A binder for this site on a bacterial purine nucleoside phosphorylase faced a mixed chemical problem. Hydrophobic side chains on a helix lay beside loops rich in histidines, charges and backbone polar groups. Covering such a surface means burying nonpolar atoms while finding partners for the polar groups that lose their water. All structures and binding effects described here were computed, and none was measured.

Target sequence: MLVCIDGNDVLAGFSTKDGGVSSGIYESLNLATHVGDDIKNVFENREILKQKIGAKKLIFMDQIHSDIVCEISSIDDEISPCDAIITKLKNVALCTITADCSPVLVYDKFTKKIAAIHAGRAGVVSHIVSKTIKKMGSESLNLKVIIGANISGNCYDIGDLDLGEFNKFKNKTKFDMNAALKYELDSLGVRDYEFSGICTHCDERFFSYRKDGVTGRFCGFIMLKDGLS

Starting binder, an 82-residue minibinder: QRIDDFLYNRPTFSDSELRAALELIELLASQDGALRRIYREARRRTRGGSLRAFIETFFELYQEYQRRRAADDDDDDARRRQ

Computed backbone of the complex, before any changes:
């Protein structure tokens, strides 16, 4: 796994293909239950990741490519289908699975809220990042935002698909989600953000739906720690 | 195929096999919100029925979920099909 934040209060990063038990097109650390992999392998892979993170629980969403944001205050809370999730719970890792879509991880250094956001093409153009930050009730200057490995604008050919005002982030037929996300974060006044700069289509350490079609998923993860370390 | 063989030619499951399948389903539902919703819906549809009916309904709903998510992922990718 790649760790982006390892502080006293928060851990954030991304999984890779490595270190799991899945085989074939899912080799090896597939985290998705919906892509046709053996579900026993998926849950073993999730256990492996949980142990590496040191989490008591991993929270995965039923991601529907929406702009719907959920918030939980108990591990027993019912989570409706959504593409972003917010919590203040400690030792619970919020996870967003992806293979090309942008995993966006948000930490509010003041309120100690965290969020994990699945920002695919639909989510980016519908402003799921802004909606999540608004629902967190956060001041932009208190935020740390990480944008993980995703498909780069050089690789994401969407043809003639009309993105309305987001067409300014297309170069001919290719959509630059990172440029769109950067513009949005700047407009919100978020100053502390970091892009991984890793293209999932090009970097073989990551699953890519554009590259391989039916394949596995990696995740972005973020967790609040106990303040005892 | 194997699903058709399972439905039409499948062997009688023992009580212990049915209980093992239930334990797996409960574990899955405890660790995934989508599978928990599928679990609850399968329970609702098979209230008053057999354990076998519940297990069959759960896996039918799970297959529907997989097809839905696959279609959504493909649509969001916007890959041109030739």
């Amino acid at each position: 796994m790649l760790v982006c934040i390892d502080g006293n209060d928060v851990l954030a990063g991304f999984s890779t293909k490595d270190g799991g038990v899945s085989s074939g097109i899912y080799e090896s650390l597939n985290l998705a239950t919906h892509v046709g992999d053996d579900i026993k392998n998926v849950f073993e892979n999730r256990e492996i990741l949980k142990q590496k993170i040191g989490a008591k629980k991993l929270i995965f969403m039923d991601q529907i490519h929406s702009d719907i944001v959920c918030e939980i205050s108990s591990i027993d809370d019912e989570i409706s289908p959504c593409d972003a999730i917010i919590t203040k719970l400690k030792n619970v890792a919020l996870c967003t699975i992806t293979a090309d879509c942008s995993p966006v991880l948000v930490y509010d250094k003041f309120t100690k809220k965290i969020a994990a956001i699945h920002a695919g093409r639909a989510g980016v153009v519908s402003h799921i990042v802004s909606k999540t930050i608004k629902k967190m009730g956060s001041e932009s200057l208190n935020l740390k935002v990480i944008i993980g490995a995703n498909i780069s604008g050089n690789c994401y050919d969407i043809g003639d698909l009309d993105l309305g005002e987001f067409n300014k982030f297309k170069n001919k037929t290719k959509f630059d989600m990172n440029a769109a996300l950067k513009y949005e974060l700047d407009s919100l006044g978020v100053r502390d953000y970091e892009f991984s700069g890793i293209c999932t289509h090009c970097d073989e350490r990551f699953f890519s739906y554009r590259k391989d079609g039916v394949t596995g998923r990696f995740c972005g993860f973020i967790m609040l720690k106990d303040g005892l370390s | 195929q194997r699903i058709d063989d399972f439905l039409y030619n499948r062997p009688t499951f023992s009580d212990s096999e049915l209980r093992a399948a239930l334990e797996l389903i409960e574990l899955l539902a405890s660790q995934d919100g989508a599978l928990r919703r599928i679990y609850r819906e399968a329970r609702r549809r098979t209230r008053g029925g057999s354990l076998r009916a519940f297990i069959e309904t759960f896996f039918e709903l799970y297959q529907e979920y997989q097809r839905r998510r696959a279609a959504d992922d493909d649509d969001d990718d916007a890959r041109r099909r030739q």

In the starting model, the binder's first two helices covered the target's I39 and F43 and reached its acidic D62 and E78. The third helix ran past target H34 and ended in a string of aspartates near target H65, R121 and R210. Each trial edited the running best, which at first was this design.

The first trial scored R36E/R69D, and the predicted verdict was severely detrimental. Binder R36, in the second helix, had only grazed target E78, but R69, in the third, had lain against target H34 and Q63 and formed a salt bridge with D62. The variant had no reliable pose. Both edits reversed a charge near a target carboxylate, so repulsion was plausible, though their effects could not be separated.

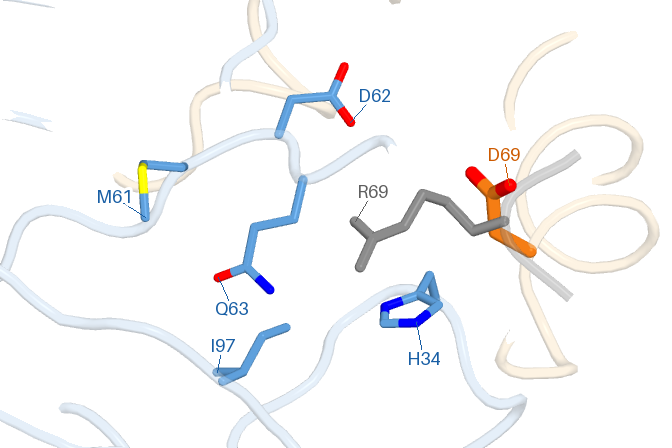
R69D with target H34, D62 and Q63; in the close-ups the old side chain is gray, the new one orange and the target's residues blue. These views use one predicted model apiece and draw its polar contacts as dashes; the description keeps to bonds found in a majority of the models.

D76Y in the binder, compared with the running best, produced looser predicted binding. At the end of the third helix, D76 had rested on target H65 and hydrogen-bonded with R121, A122 and Y156. Tyrosine added packing against R121 but lost the bond to Y156, and binder contacts with target F43 and D62 changed too. The ring may have been too bulky to preserve the local backbone geometry.

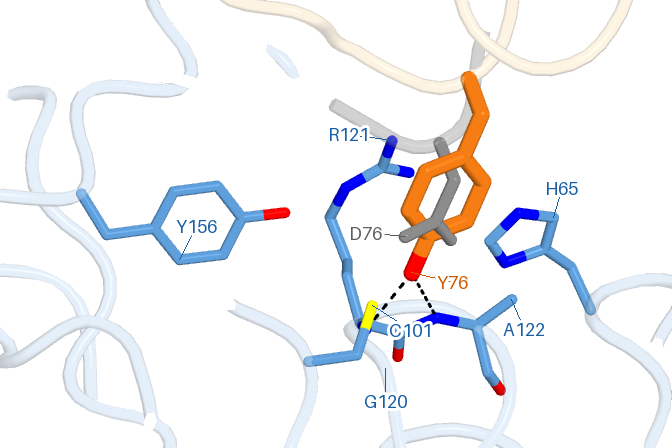
D76Y with target H65, R121, A122 and Y156.

The D76Q variant's predicted affinity was maintained. Glutamine kept the packing on target H65 and the bonds from its own backbone to R121 and Y156, while giving up the bond to A122. This suggested that backbone placement mattered more here than negative charge. With no gain, the edit was not carried forward.

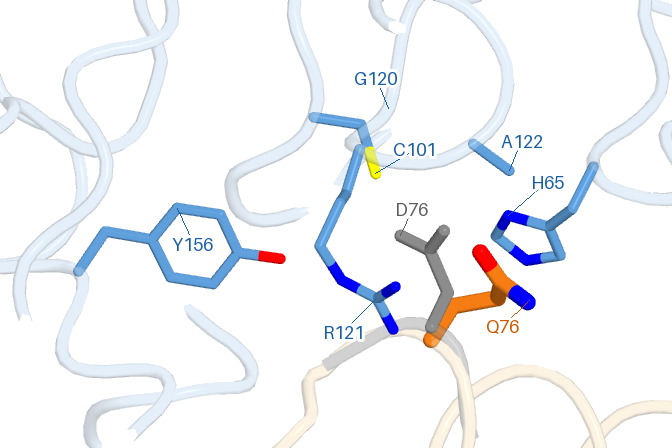
D76Q with target H65, R121, A122 and Y156.

Modelled binding strength for Y65E seemed far lower than for the running best. The binder's Y65, in the third helix, had packed against target H34. Glutamate lost that contact and put a negative charge near target D62, and the pose shifted. Lost ring packing and new repulsion probably both contributed.

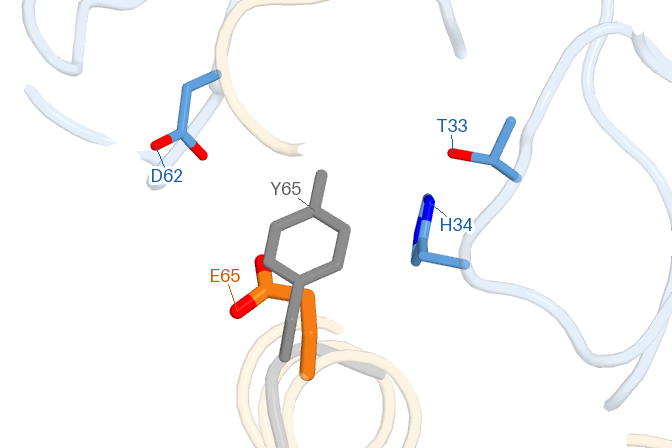
Y65E with target T33, H34 and D62.

In predicted binding, Y62T was badly impaired. The binder's Y62, also in the third helix, had hydrogen-bonded to the backbone of target T33, and the variant could not be placed with confidence. Threonine also carries a hydroxyl, but presumably held it too close to the helix to span the gap.

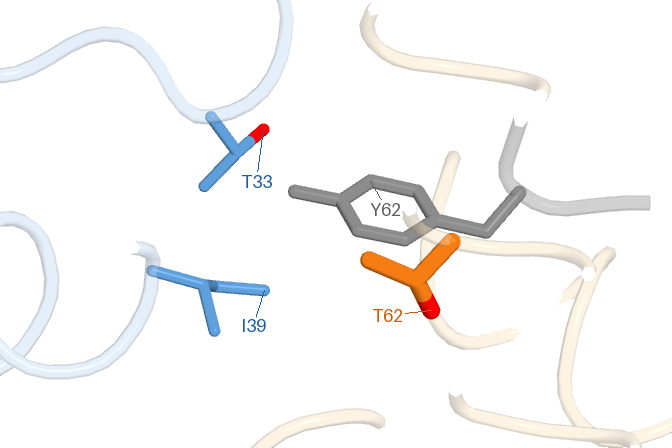
Y62T with target T33 and I39.

One would have expected L28R/S30Q, from its model, to bind much more weakly than the running best. In the binder's first helix, L28 had covered target I39 and F43, while S30 had just brushed K57. No dependable pose emerged. Pressing a charged arginine onto a hydrophobic patch was the likelier cause, but neither edit was tested alone.

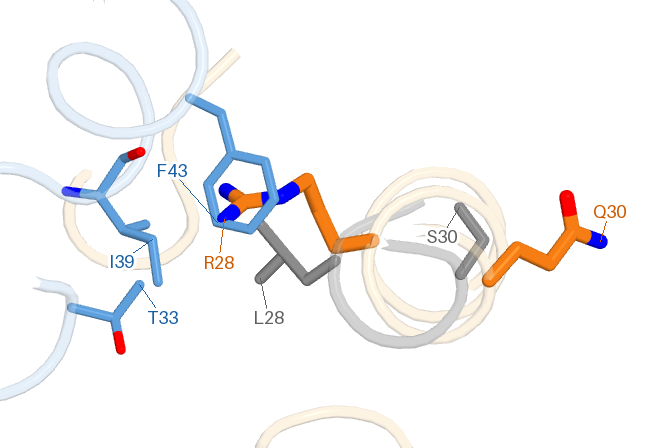
L28R/S30Q laid onto the earlier design's pose, with target T33, I39 and F43.

R36K was scored next and predicted to be inconsequential. The binder's arginine had skimmed target E78, and lysine likewise skimmed the target's D76 and D77, keeping a positive charge beside an acidic loop. Binder L24 and L27 also replaced Q31 and L35 on target F43, so that rearrangement need not carry a cost. The running best stayed unchanged.

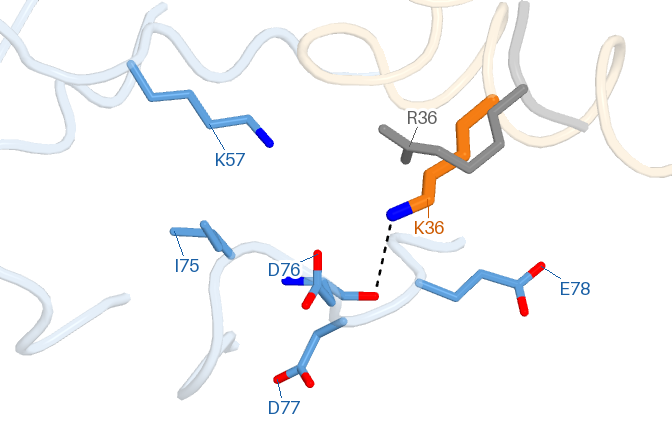
R36K with the target's K57, D76, D77 and E78.

Binder D77F gave looser computed binding than the running best. At the tip of the third helix, D77 had packed on target Y209 and formed a salt bridge with R210, despite lying near the like-charged D100. Phenylalanine added packing against target D100, C101 and Y156 but forfeited the bridge, and binder A78 left target I158. The new packing apparently did not repay these losses.

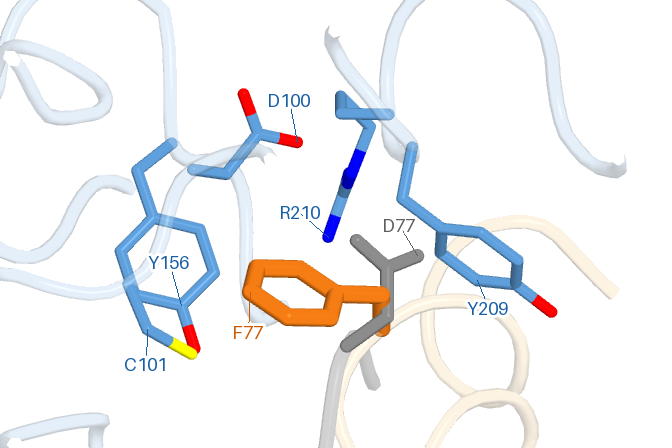
D77F with target D100, C101, Y156, Y209 and R210.

Predicted affinity decreased sharply for R37W/D77L. Binder R37, in the second helix, had formed a salt bridge with target D62, bonded to the I79 backbone and packed on P81. The variant took a different pose, with tryptophan against target I64, I68, S80 and P81 and leucine making no lasting contact. Each edit removed a salt bridge, so neither could be blamed alone.

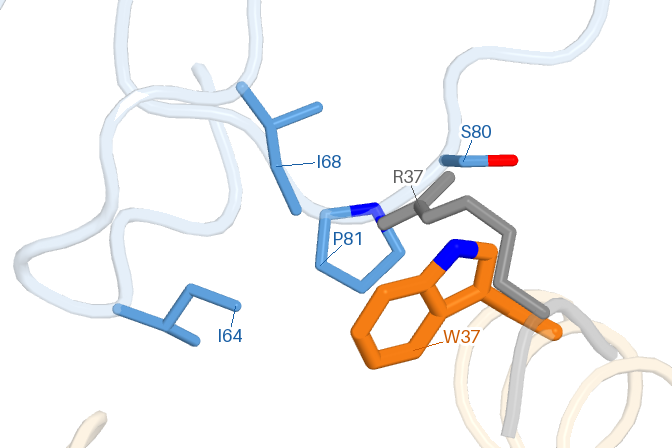
R37W with target I64, I68, S80 and P81, the old binder laid onto the new pose.

Computed binding strength for L28I seemed level with the running best. Isoleucine covered target I39 and F43 as leucine had, and binder L35 gained a contact with target T33. The patch appeared to accept either hydrophobic shape, and leucine was retained.

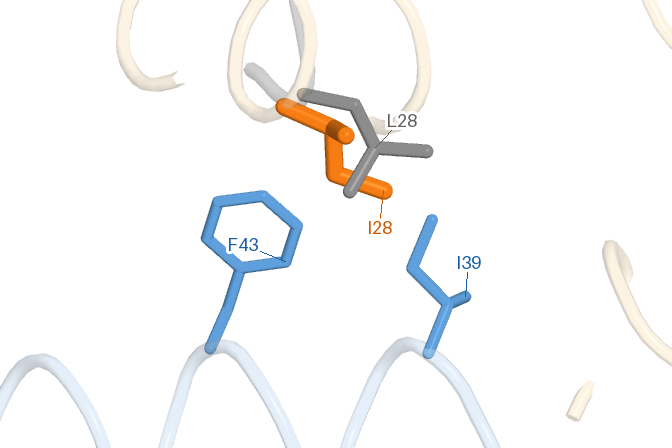
L28I with target I39 and F43.

R37L/Y65L was greatly impaired in predicted binding, and no trustworthy pose was found. Leucine could not reproduce binder R37's polar contacts with target D62 and I79, nor offer the flat ring that binder Y65 had laid on target H34. Either loss might have been enough.

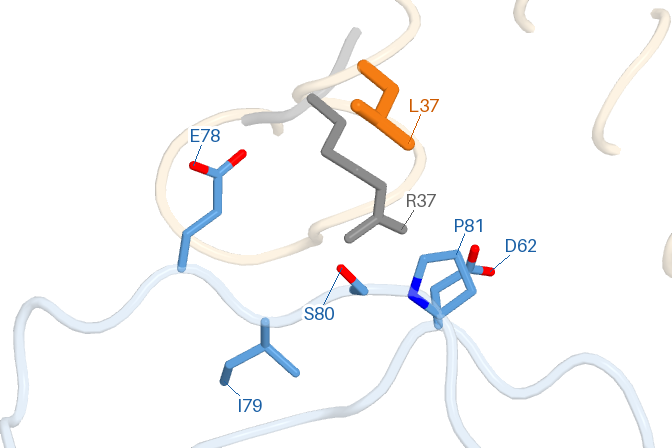
R37L with target D62, E78, I79, S80 and P81.

S30K/A34L would have been expected to bind the target far more weakly. Binder S30 had sat at the fringe near target K57, and A34, early in the second helix, had been tucked against target D62. The model gave no clear placement. Lysine may have repelled K57, or leucine may have crowded D62; the paired edits left this open.

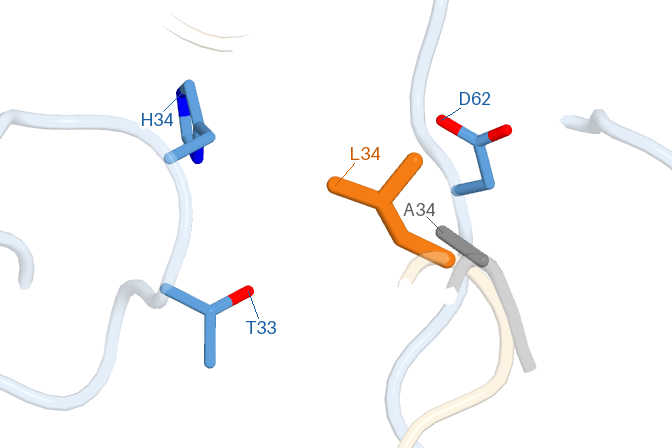
A34L with target T33, H34 and D62.

When R69W was scored, the predicted effect was strongly detrimental, again without a settled pose. Binder R69 had combined packing on target H34 and Q63 with a salt bridge to D62 and a bond to the Q63 backbone. Tryptophan offered surface but no charge. Together with the earlier variant containing R69D, this pointed to a need for a long, positive side chain.

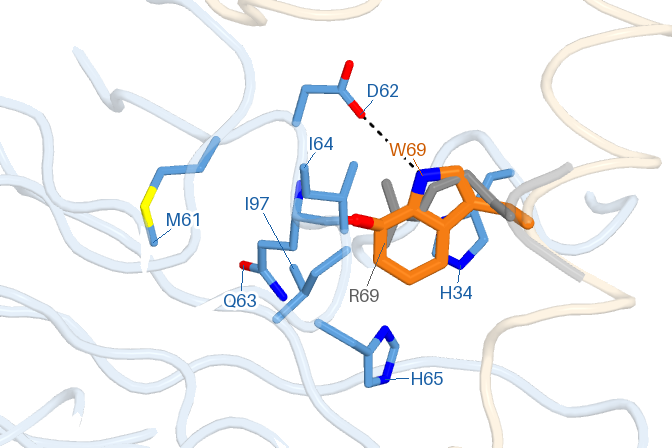
R69W with target H34, D62, Q63, I64 and H65.

R37H produced much looser modelled binding than the running best. Histidine held no stable contact, where the binder's arginine had engaged target D62, I79 and P81. Being shorter and mostly uncharged, it probably could not bridge these sites. This single edit suggested that losing R37 had also hurt the variants containing R37W and R37L.

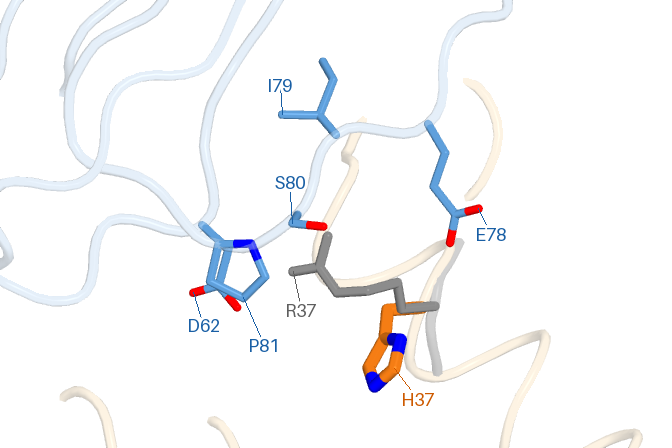
R37H with target D62, E78, I79, S80 and P81.

The D4N/Y65F variant's predicted affinity increased. Binder residue 4, in the opening loop, made no persistent contact before or after, and F65 packed on target H34 as tyrosine had. Binder R69 gained packing on target I64 and binder D77 a backbone bond to Y156, while some other contacts, including binder R68's salt bridge with target D62, disappeared. The ring apparently sufficed without its hydroxyl, but neither edit could take sole credit. Both were carried forward in the new running best.

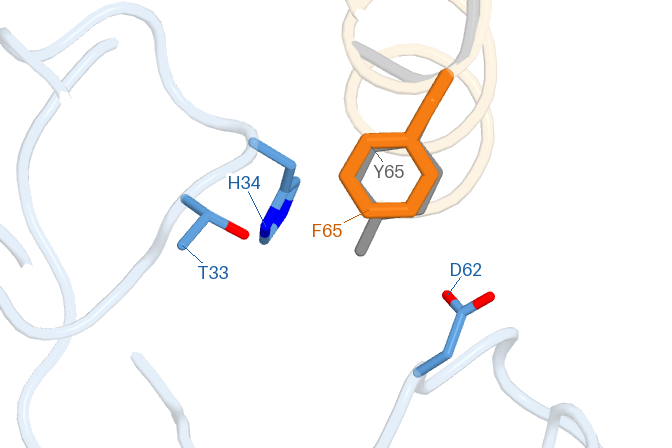
Y65F with target T33, H34 and D62.

Predicted binding strength for Q66N seemed far below that of this running best. In the binder's third helix, both glutamine and the shorter asparagine packed on target H34. Farther away, binder Q31, D32 and L35 left target F43 as L24 and L27 arrived. A similar exchange had been harmless with R36K, so the contacts did not readily explain the drop.

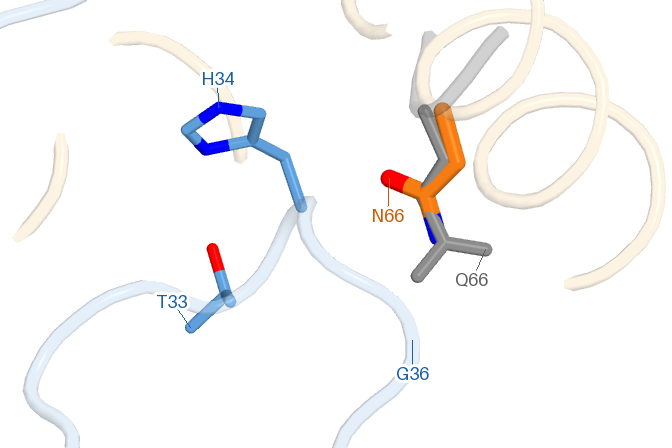
Q66N with target T33, H34 and G36.

Binder D77Q was heavily impaired in computed binding. Glutamine kept the packing on target Y209 and the backbone bond to R210, but lost the salt bridge with R210 and the backbone bond to Y156. Every replacement tried here had lost that bridge and fared worse, suggesting that attraction to R210 outweighed repulsion from target D100.

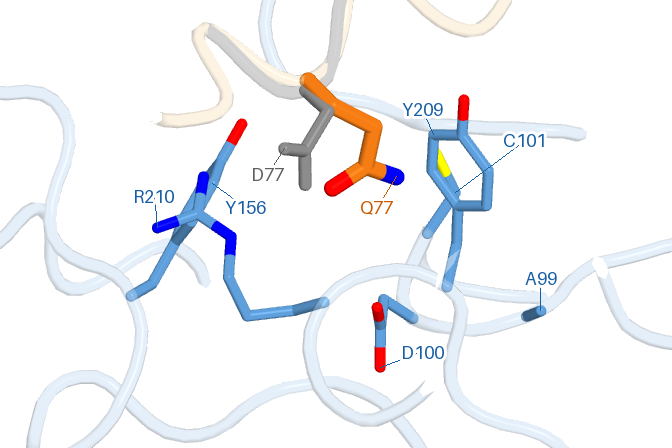
D77Q with target D100, Y156, Y209 and R210.

One would have expected L28V, on the prediction, to bind more tightly than the running best. Valine still covered target I39 and F43, and binder Y62 gained packing against I39. Unlike the bulkier leucine and isoleucine, valine may have left room for the tyrosine to approach. The edit was kept.

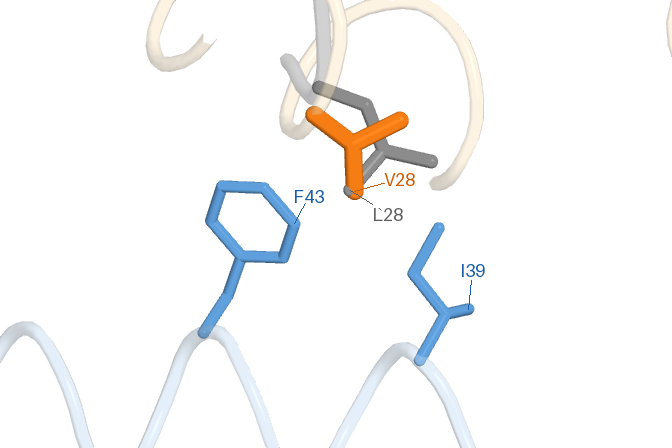
L28V with target I39 and F43.

The best design overall was therefore D4N/L28V/Y65F. It was predicted to bind far better than the start, with a confidently modelled interface.

Final binder: QRINDFLYNRPTFSDSELRAALELIELVASQDGALRRIYREARRRTRGGSLRAFIETFFELYQEFQRRRAADDDDDDARRRQ

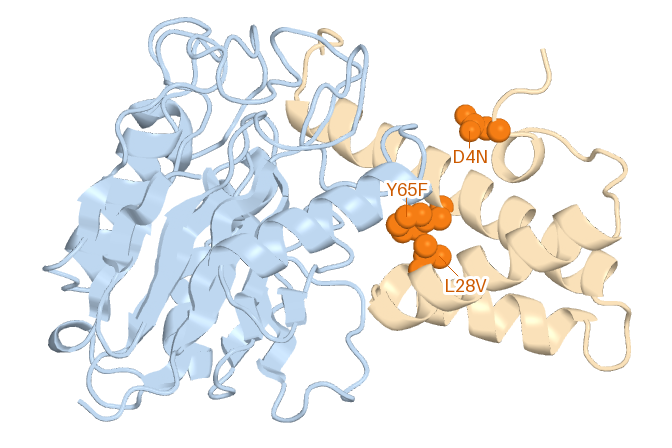
The final complex, with the target pale blue, the binder pale orange and the side chains that differ from the start as orange spheres.

For this target, the predictions favored compact hydrophobic cover over I39 and F43, with valine at binder position 28 and packing from L24 and L35. Around target T33 and H34, they favored tyrosine at binder position 62, an aromatic ring at 65 and glutamine at 66. The acidic target D62 was best served by arginines at binder positions 37 and 69, and target R210 by aspartate at 77. Lysine at binder position 36 and glutamine at 76 were tolerated without benefit.

The predictions argued against trading these salt bridges for hydrophobic bulk, placing a carboxylate near target D62, shortening binder residues 62 or 66, or putting tyrosine at 76. On the weaker evidence of paired edits, they also discouraged a charge at binder position 28 and a large side chain at 34. The favored binder kept its charge pairs with target D62 and R210 and made only modest changes to its packing.